Researcher: The binder covers a patch of loops and short helices, mixing nonpolar and acidic side chains, on the ATP-binding protein of a gammaproteobacterial ABC transporter.

The target sequence is MDATSNSIVQAQGLEKRIDGPSGPLDILRGITLAVAPGESVAILGASGSGKSTLLGLLAGLDAPSAGEVRLLGENIGQLDEDGRAALRAGSVGFVFQSFQLLPALTALENVVLPLELNPAHDGLASTAITARAREALDQVGLAARAAHYPYQLSGGEQQRVAIARAIVDRPAVLFADEPTGNLDADTGTRIIDLLFRLAGSGDAGTGAAMVLVTHDPALAERCDRVIHLQDGILA

The starting nanobody is QVQLQESGGGLVQAGGSLRLSCAASGSISDFFKVGWYRQAPGKQRELVAVIYNRKPVYADSVKGRFTISRDNAKNTVYLQMDSLRPEDTAVYYCNAALLGGGVYQYWGQGTQVTVSS

Predicted structure:
Amino acid sequence: MDATSNSIVQAQGLEKRIDGPSGPLDILRGITLAVAPGESVAILGASGSGKSTLLGLLAGLDAPSAGEVRLLGENIGQLDEDGRAALRAGSVGFVFQSFQLLPALTALENVVLPLELNPAHDGLASTAITARAREALDQVGLAARAAHYPYQLSGGEQQRVAIARAIVDRPAVLFADEPTGNLDADTGTRIIDLLFRLAGSGDAGTGAAMVLVTHDPALAERCDRVIHLQDGILA
Amino acid sequence: QVQLQESGGGLVQAGGSLRLSCAASGSISDFFKVGWYRQAPGKQRELVAVIYNRKPVYADSVKGRFTISRDNAKNTVYLQMDSLRPEDTAVYYCNAALLGGGVYQYWGQGTQVTVSS
Repeated sequence: MDATSNSIVQAQGLEKRIDGPSGPLDILRGITLAVAPGESVAILGASGSGKSTLLGLLAGLDAPSAGEVRLLGENIGQLDEDGRAALRAGSVGFVFQSFQLLPALTALENVVLPLELNPAHDGLASTAITARAREALDQVGLAARAAHYPYQLSGGEQQRVAIARAIVDRPAVLFADEPTGNLDADTGTRIIDLLFRLAGSGDAGTGAAMVLVTHDPALAERCDRVIHLQDGILA
Repeated sequence: QVQLQESGGGLVQAGGSLRLSCAASGSISDFFKVGWYRQAPGKQRELVAVIYNRKPVYADSVKGRFTISRDNAKNTVYLQMDSLRPEDTAVYYCNAALLGGGVYQYWGQGTQVTVSS
């Protein structure tokens, strides 16, 4: 085994700079971290700390200015956008604050999409793919809403669809960006309980590693480990 | 444990072709990644071509010149290298990776490819 093969996500000296109106802005200023298989890690920080930028870099959605990210053991700096997408297919799931459901697709169709985009499933009948998506919707309590479009769903229901979509292909790692930020407190608690149940190591869970960015310390304490981010630096 | 053995390396003139083979000692059909990396003297090991599930992905420096393929029945991964250049000179390593509670990678011993100008 390679000495680095035990990390699901690894960043070394990660920097991100953007061009601002008054010159370069340093968003992230040398981030080093690692996430073990099955480990849940919270990145806790205030608005403007760089936490969503960091999550995007770790997931290979954006390119760093300096430093290295390894995702699933792969140095993603050596991949173009198509290569990073190919690496993520079937192996990485996402839960976003704004849900990010495709409005032209039903709940079921949104959950089917990751399965259809994963080339490992090209040989499966469409009925088998649909059955897996229905099972995932049932796990989040929305079997009866499978034919509904996002505009017909509450925020909590949309996030349940997003969770089903994120876990349907049993990813190795899940990235969650402020997953309760658009939800009232009671609904948010239920969504978080669901997320940890389905992603975690218990009988119902997939056992995925999870990287959760949040400003809420109580949510962060649900994770195995909390990493503090302030002004682009880990504290 | 899966063992990987490369073959097909050698000396070739610029513009020529080589075909590398990687034989696996067991099934690689369920691996999420199989592919080829290379390492030139004094440089870090770099991705050349990999198949993630069924999707081939290539480094920019080899796109259009190299083709990766696999034969699951023979547990073998191939790299067809055409229009070779001196900068392709390196040790080429076969790699496969399995997800199963972690990332388990397997590496071959490497085969030398030398491209003369």

Modeller: Every structure and outcome here comes from prediction, with nothing measured. Numbering runs sequentially along each chain, without an antibody scheme.

Researcher: The first step is L99S. In the binder's CDR3, Leu99 only grazes the target's Ser91 and Ala172. What happens?

Modeller: Predicted affinity falls sharply, and the binder has no reliable placement. Leucine's nonpolar bulk may matter more than those light contacts suggest.

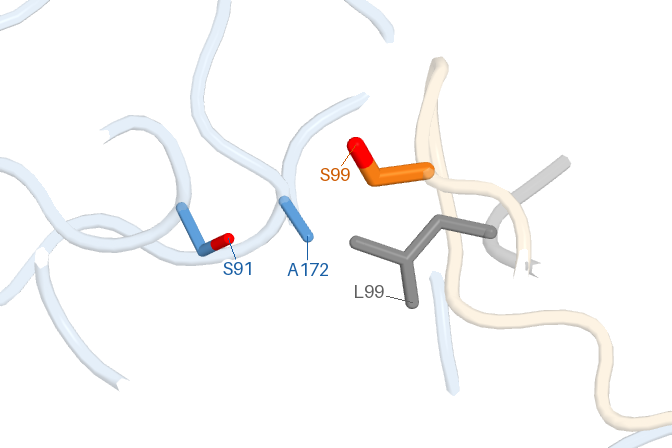
L99S beside Ser91 and Ala172, with the old side chain gray, the new one orange and target residues blue. Dashes in these pictures mark polar contacts in a single prediction; the text follows the consensus of the predictions, so the two can differ.

Researcher: What about N53V in CDR2, where Asn53 rests against the target's Ala120?

Modeller: It is predicted to bind much worse, with an uncertain pose. Branched valine may not suit the loop, or the amide may be needed.

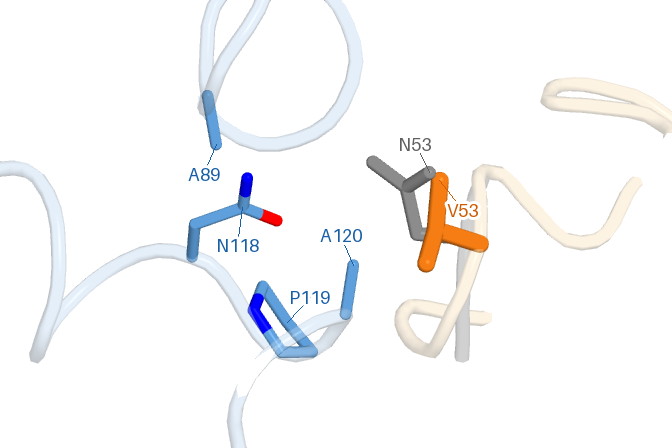
N53V overlaid on the earlier pose, near Ala89, Asn118, Pro119 and Ala120.

Researcher: Its neighbour Arg54 lies against the target's Pro119. How does R54T do?

Modeller: It comes out behind in the prediction. Threonine hydrogen-bonds to the Pro119 backbone, but that apparently cannot replace a long, positive side chain.

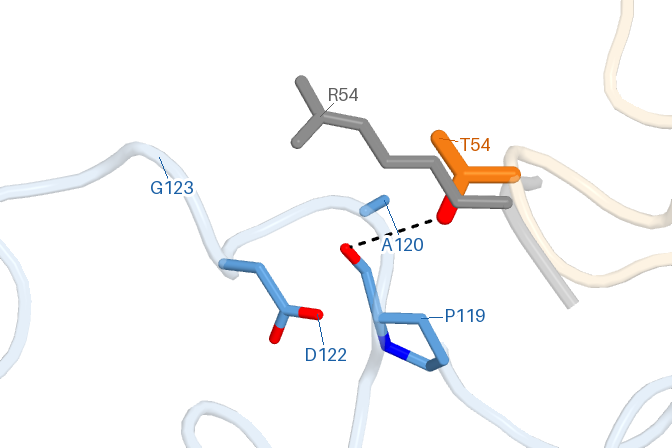
R54T with Pro119, Ala120 and Asp122.

Researcher: And R54K, at that same Pro119 contact?

Modeller: Predicted affinity rises, making this the best design so far. Lysine still packs against Pro119, so the contacts don't explain the gain. Its slimmer tip may fit better while keeping the charge.

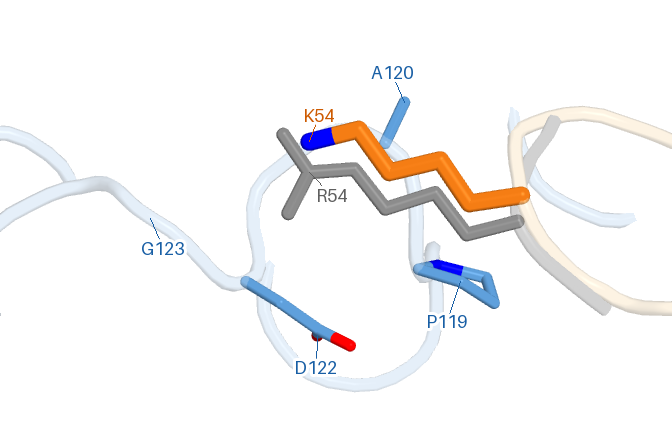
R54K with Pro119, Ala120 and Asp122.

Researcher: With Lys54 in place, next is Q105Y in CDR3. Gln105 hydrogen-bonds to the target's Gly73 backbone, and its own backbone bonds to that of the target's Thr4.

Modeller: The variant underperforms heavily in silico and finds no dependable pose. A rigid ring may be too bulky so near the target's main chain.

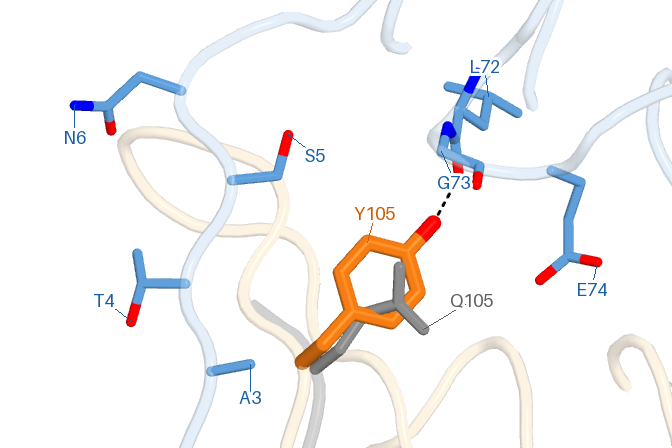
Q105Y near Thr4, Gly73 and Glu74.

Researcher: Lys55 in CDR2 sits against the target's Ala86. What does K55R do?

Modeller: Predicted affinity decreases. Arginine keeps Ala86 and also reaches the target's Pro119. The charge is unchanged, so its broader tip may be the drawback.

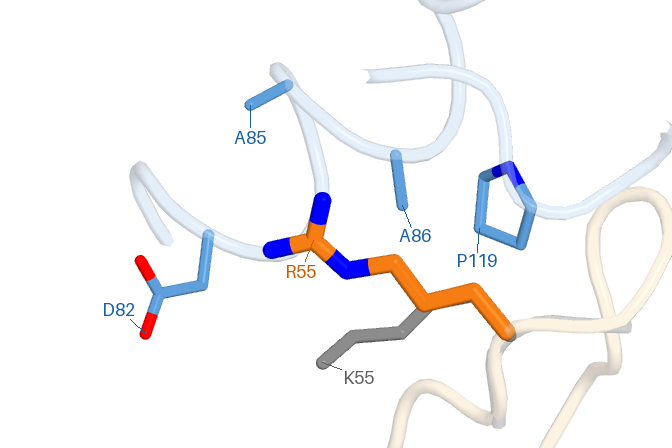
K55R with Ala86 and Pro119.

Researcher: In CDR1, Phe32 packs against the target's Leu72. How about F32H?

Modeller: It comes out far behind in the prediction, with no trustworthy pose. The smaller, more polar ring is probably a poor partner for leucine.

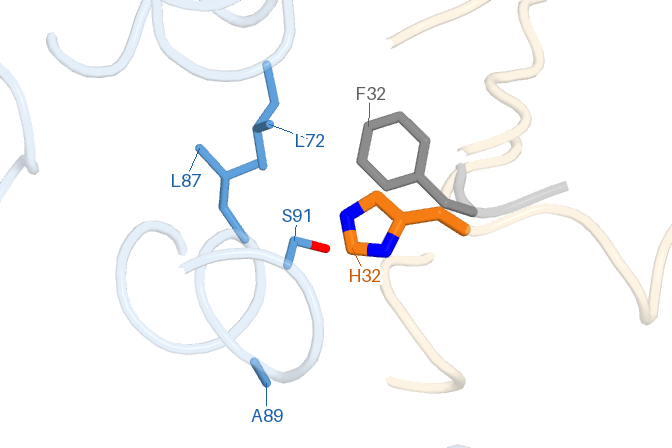
F32H near Leu72, Leu87 and Ser91.

Researcher: Gly101 in CDR3 just brushes the target's Pro37. What follows from G101K?

Modeller: It outperforms the best design so far in silico and is carried forward with Lys54. Lysine also only brushes Pro37. Elsewhere, the binder's Leu99 now packs against the target's Ala172, while Gln105 loses its bond to Gly73. The loop may settle differently, or extra positive charge may suit this acidic surface.

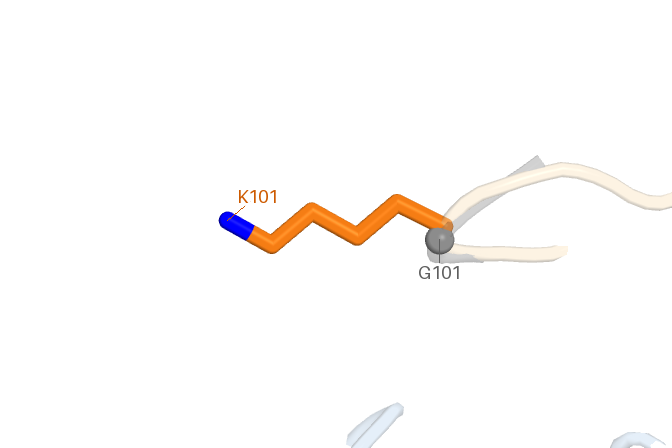
G101K, with no target residue close enough to draw.

Researcher: With Leu99 now against Ala172, what does L99D give?

Modeller: Predicted affinity falls steeply, and the pose becomes unreliable. A charged carboxylate is probably costly to bury against a methyl group.

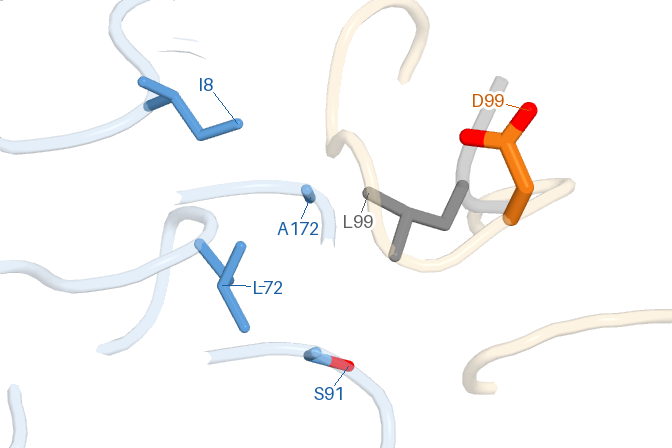
L99D among Ile8, Leu72, Ser91 and Ala172.

Researcher: Next is Y52R in CDR2. Tyr52 hydrogen-bonds to the target's Glu74 and packs against it, Leu79, Ala86 and Leu87.

Modeller: It is predicted to bind far worse and cannot be placed with confidence. Arginine could pair with glutamate in principle, but likely cannot fill this largely nonpolar site as the ring does.

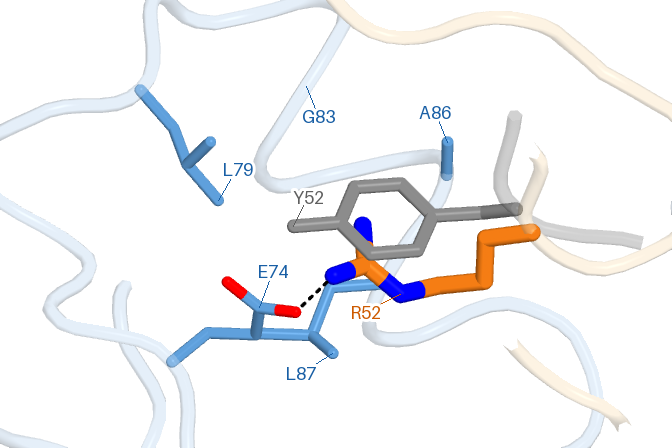
Y52R among Glu74, Leu79, Ala86 and Leu87.

Researcher: Back at the binder's Leu99, which lies on Ala172, what about L99T?

Modeller: It underperforms in silico, though less severely than serine or aspartate did. Threonine keeps the Ala172 contact, perhaps through its methyl group. All three results suggest a preference for nonpolar bulk.

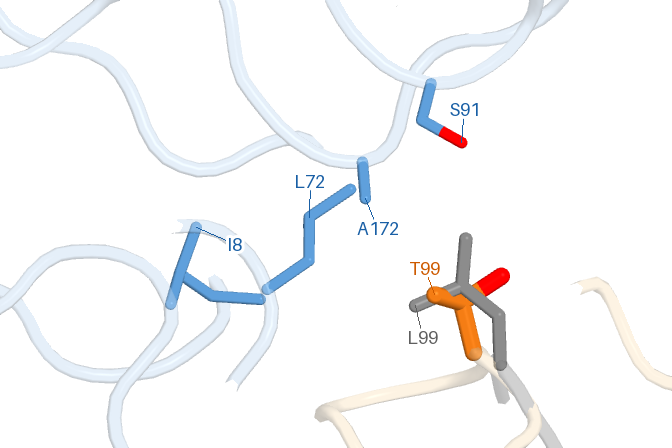
L99T among Ile8, Leu72, Ser91 and Ala172.

Researcher: Val57 in CDR2 covers the target's Gly83. How does V57S fare?

Modeller: Predicted affinity decreases. Serine hydrogen-bonds to the target's Asp80, and the binder's Asp60 no longer sits near that like charge. Both sound helpful, so nonpolar cover over the helix at Gly83 is probably worth more.

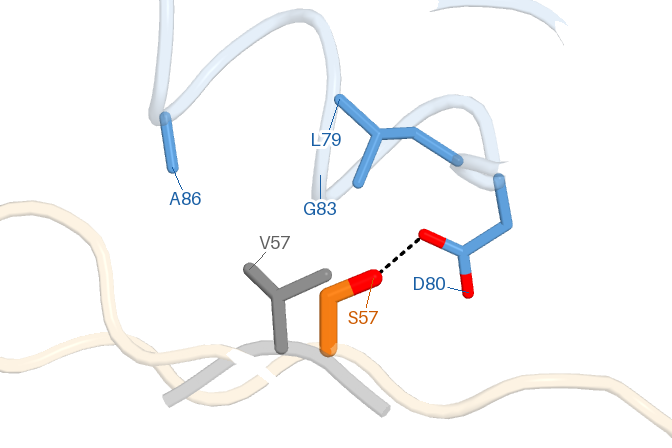
V57S with Leu79, Asp80, Gly83 and Ala86.

Researcher: And G102M? In CDR3, Gly102 makes only faint contact with the target's Pro37.

Modeller: It comes out well behind in the prediction, although methionine reaches the target's Ser5. The loop may depend on glycine's small size or backbone freedom.

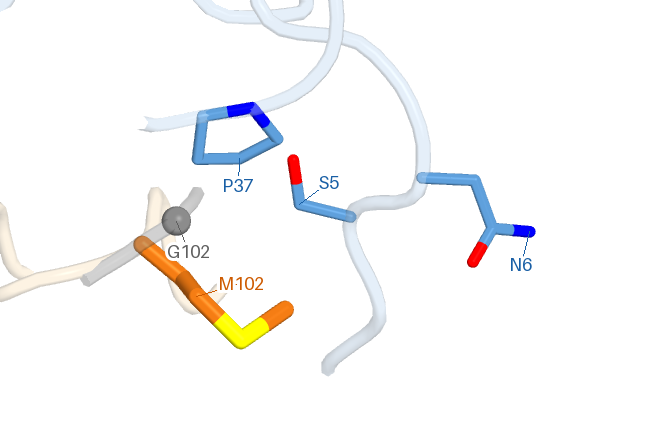
G102M near Ser5, Asn6 and Pro37.

Researcher: Next door, Val103 leans on the target's Leu72. What does V103I do?

Modeller: Predicted affinity is about level, so valine stays. Isoleucine keeps Leu72 and adds the target's Ile8, suggesting room for another carbon but little reward for it.

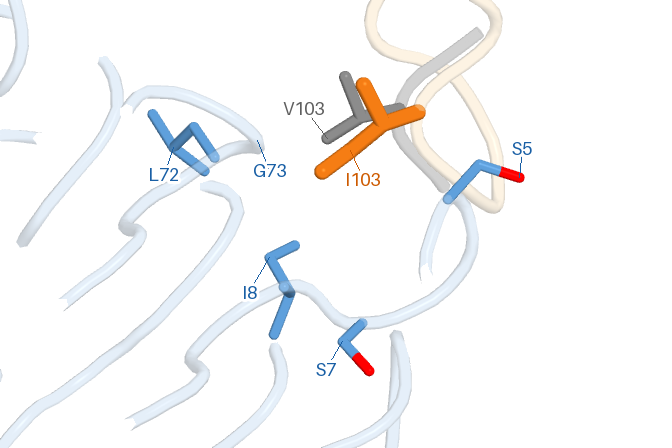
V103I with Ile8, Leu72 and Gly73.

Researcher: What about N53D, at the binder asparagine touching Ala120?

Modeller: It is predicted to bind much worse, yet still touches Ala120. The shape hardly changes, so the negative charge or the lost amide is the likely cause. Taken with valine, this points to a need for the neutral amide.

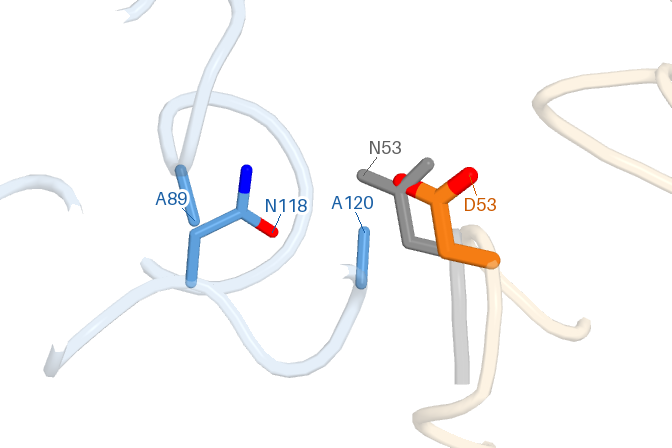
N53D near Ala89, Asn118 and Ala120.

Researcher: And F32I, where the binder's phenylalanine meets Leu72?

Modeller: Predicted affinity drops a long way, leaving no convincing pose. Isoleucine is nonpolar and histidine is aromatic, so the site seems to need both qualities in one large side chain.

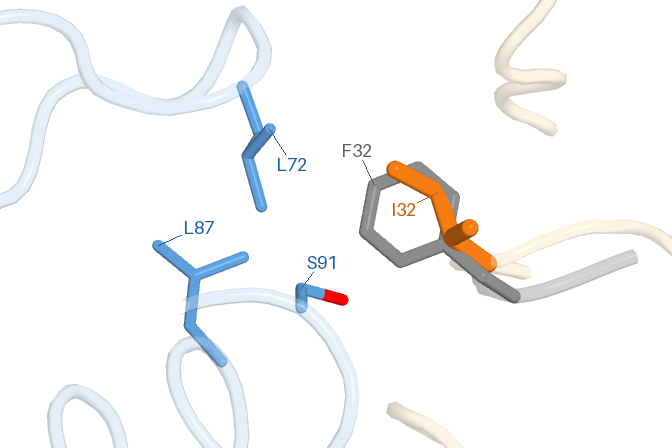
F32I near Leu72, Leu87 and Ser91.

Researcher: Lys33 in CDR1 forms a salt bridge with the target's Glu74. What does K33T do?

Modeller: It underperforms by a wide margin in silico, and its placement is uncertain. Short, neutral threonine cannot make that salt bridge, which probably helps anchor the binder.

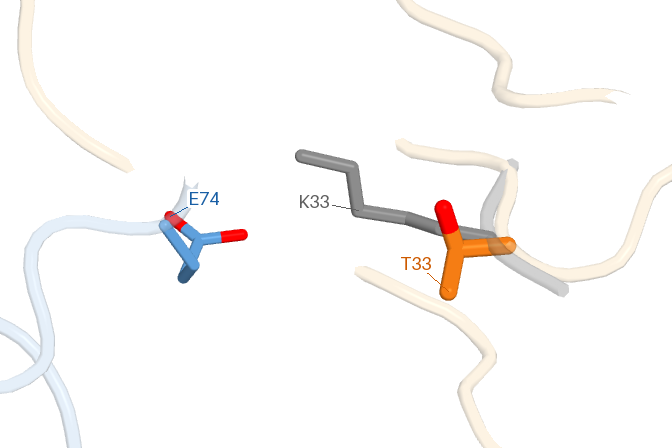
K33T overlaid on the earlier pose, beside Glu74.

Researcher: Which design is best overall?

Modeller: The one carrying R54K and G101K. It is predicted to bind far better than the start, with a confidently modelled interface in which Lys54 also hydrogen-bonds to the target's Asp122 backbone.

Its sequence is QVQLQESGGGLVQAGGSLRLSCAASGSISDFFKVGWYRQAPGKQRELVAVIYNKKPVYADSVKGRFTISRDNAKNTVYLQMDSLRPEDTAVYYCNAALLGKGVYQYWGQGTQVTVSS

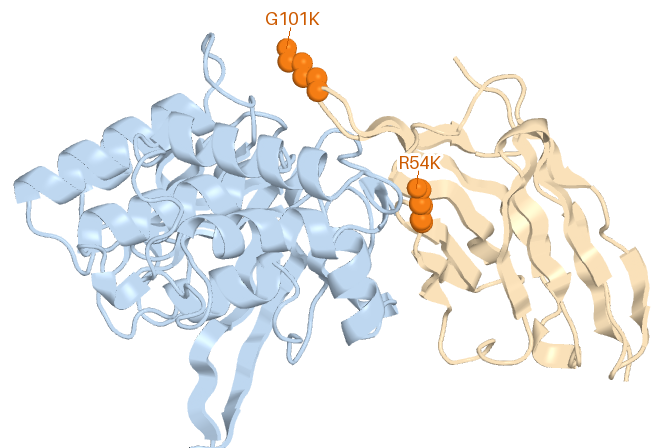
The final complex, target pale blue and binder pale orange, with the side chains at 54 and 101 as orange spheres.

Researcher: So what does this target want from a binder?

Modeller: The predictions favor polar partners around the target's Glu74: the binder's Lys33, Tyr52 and framework Tyr37. They also favor nonpolar cover, with Phe32 and Val103 on the target's Leu72, Tyr52 over Leu79, Ala86 and Leu87, Val57 on Gly83, and Leu99 on Ala172. The framework adds Leu47 against the target's Gln78 and a salt bridge from Lys63 to Asp80, though no mutation tests the framework.

Elsewhere on the binder, they favor asparagine at 53, lysine over arginine at 54 and 55, lysine over glycine at 101, and glycine at 102, while 103 accepts valine or isoleucine. They disfavor replacing the rings at 32 and 52, removing the charge at 33, putting an acid at 53 or 99, and adding bulk at 102 or 105. At 54 and 57, a short side chain that gains a hydrogen bond does not repay the packing it gives up.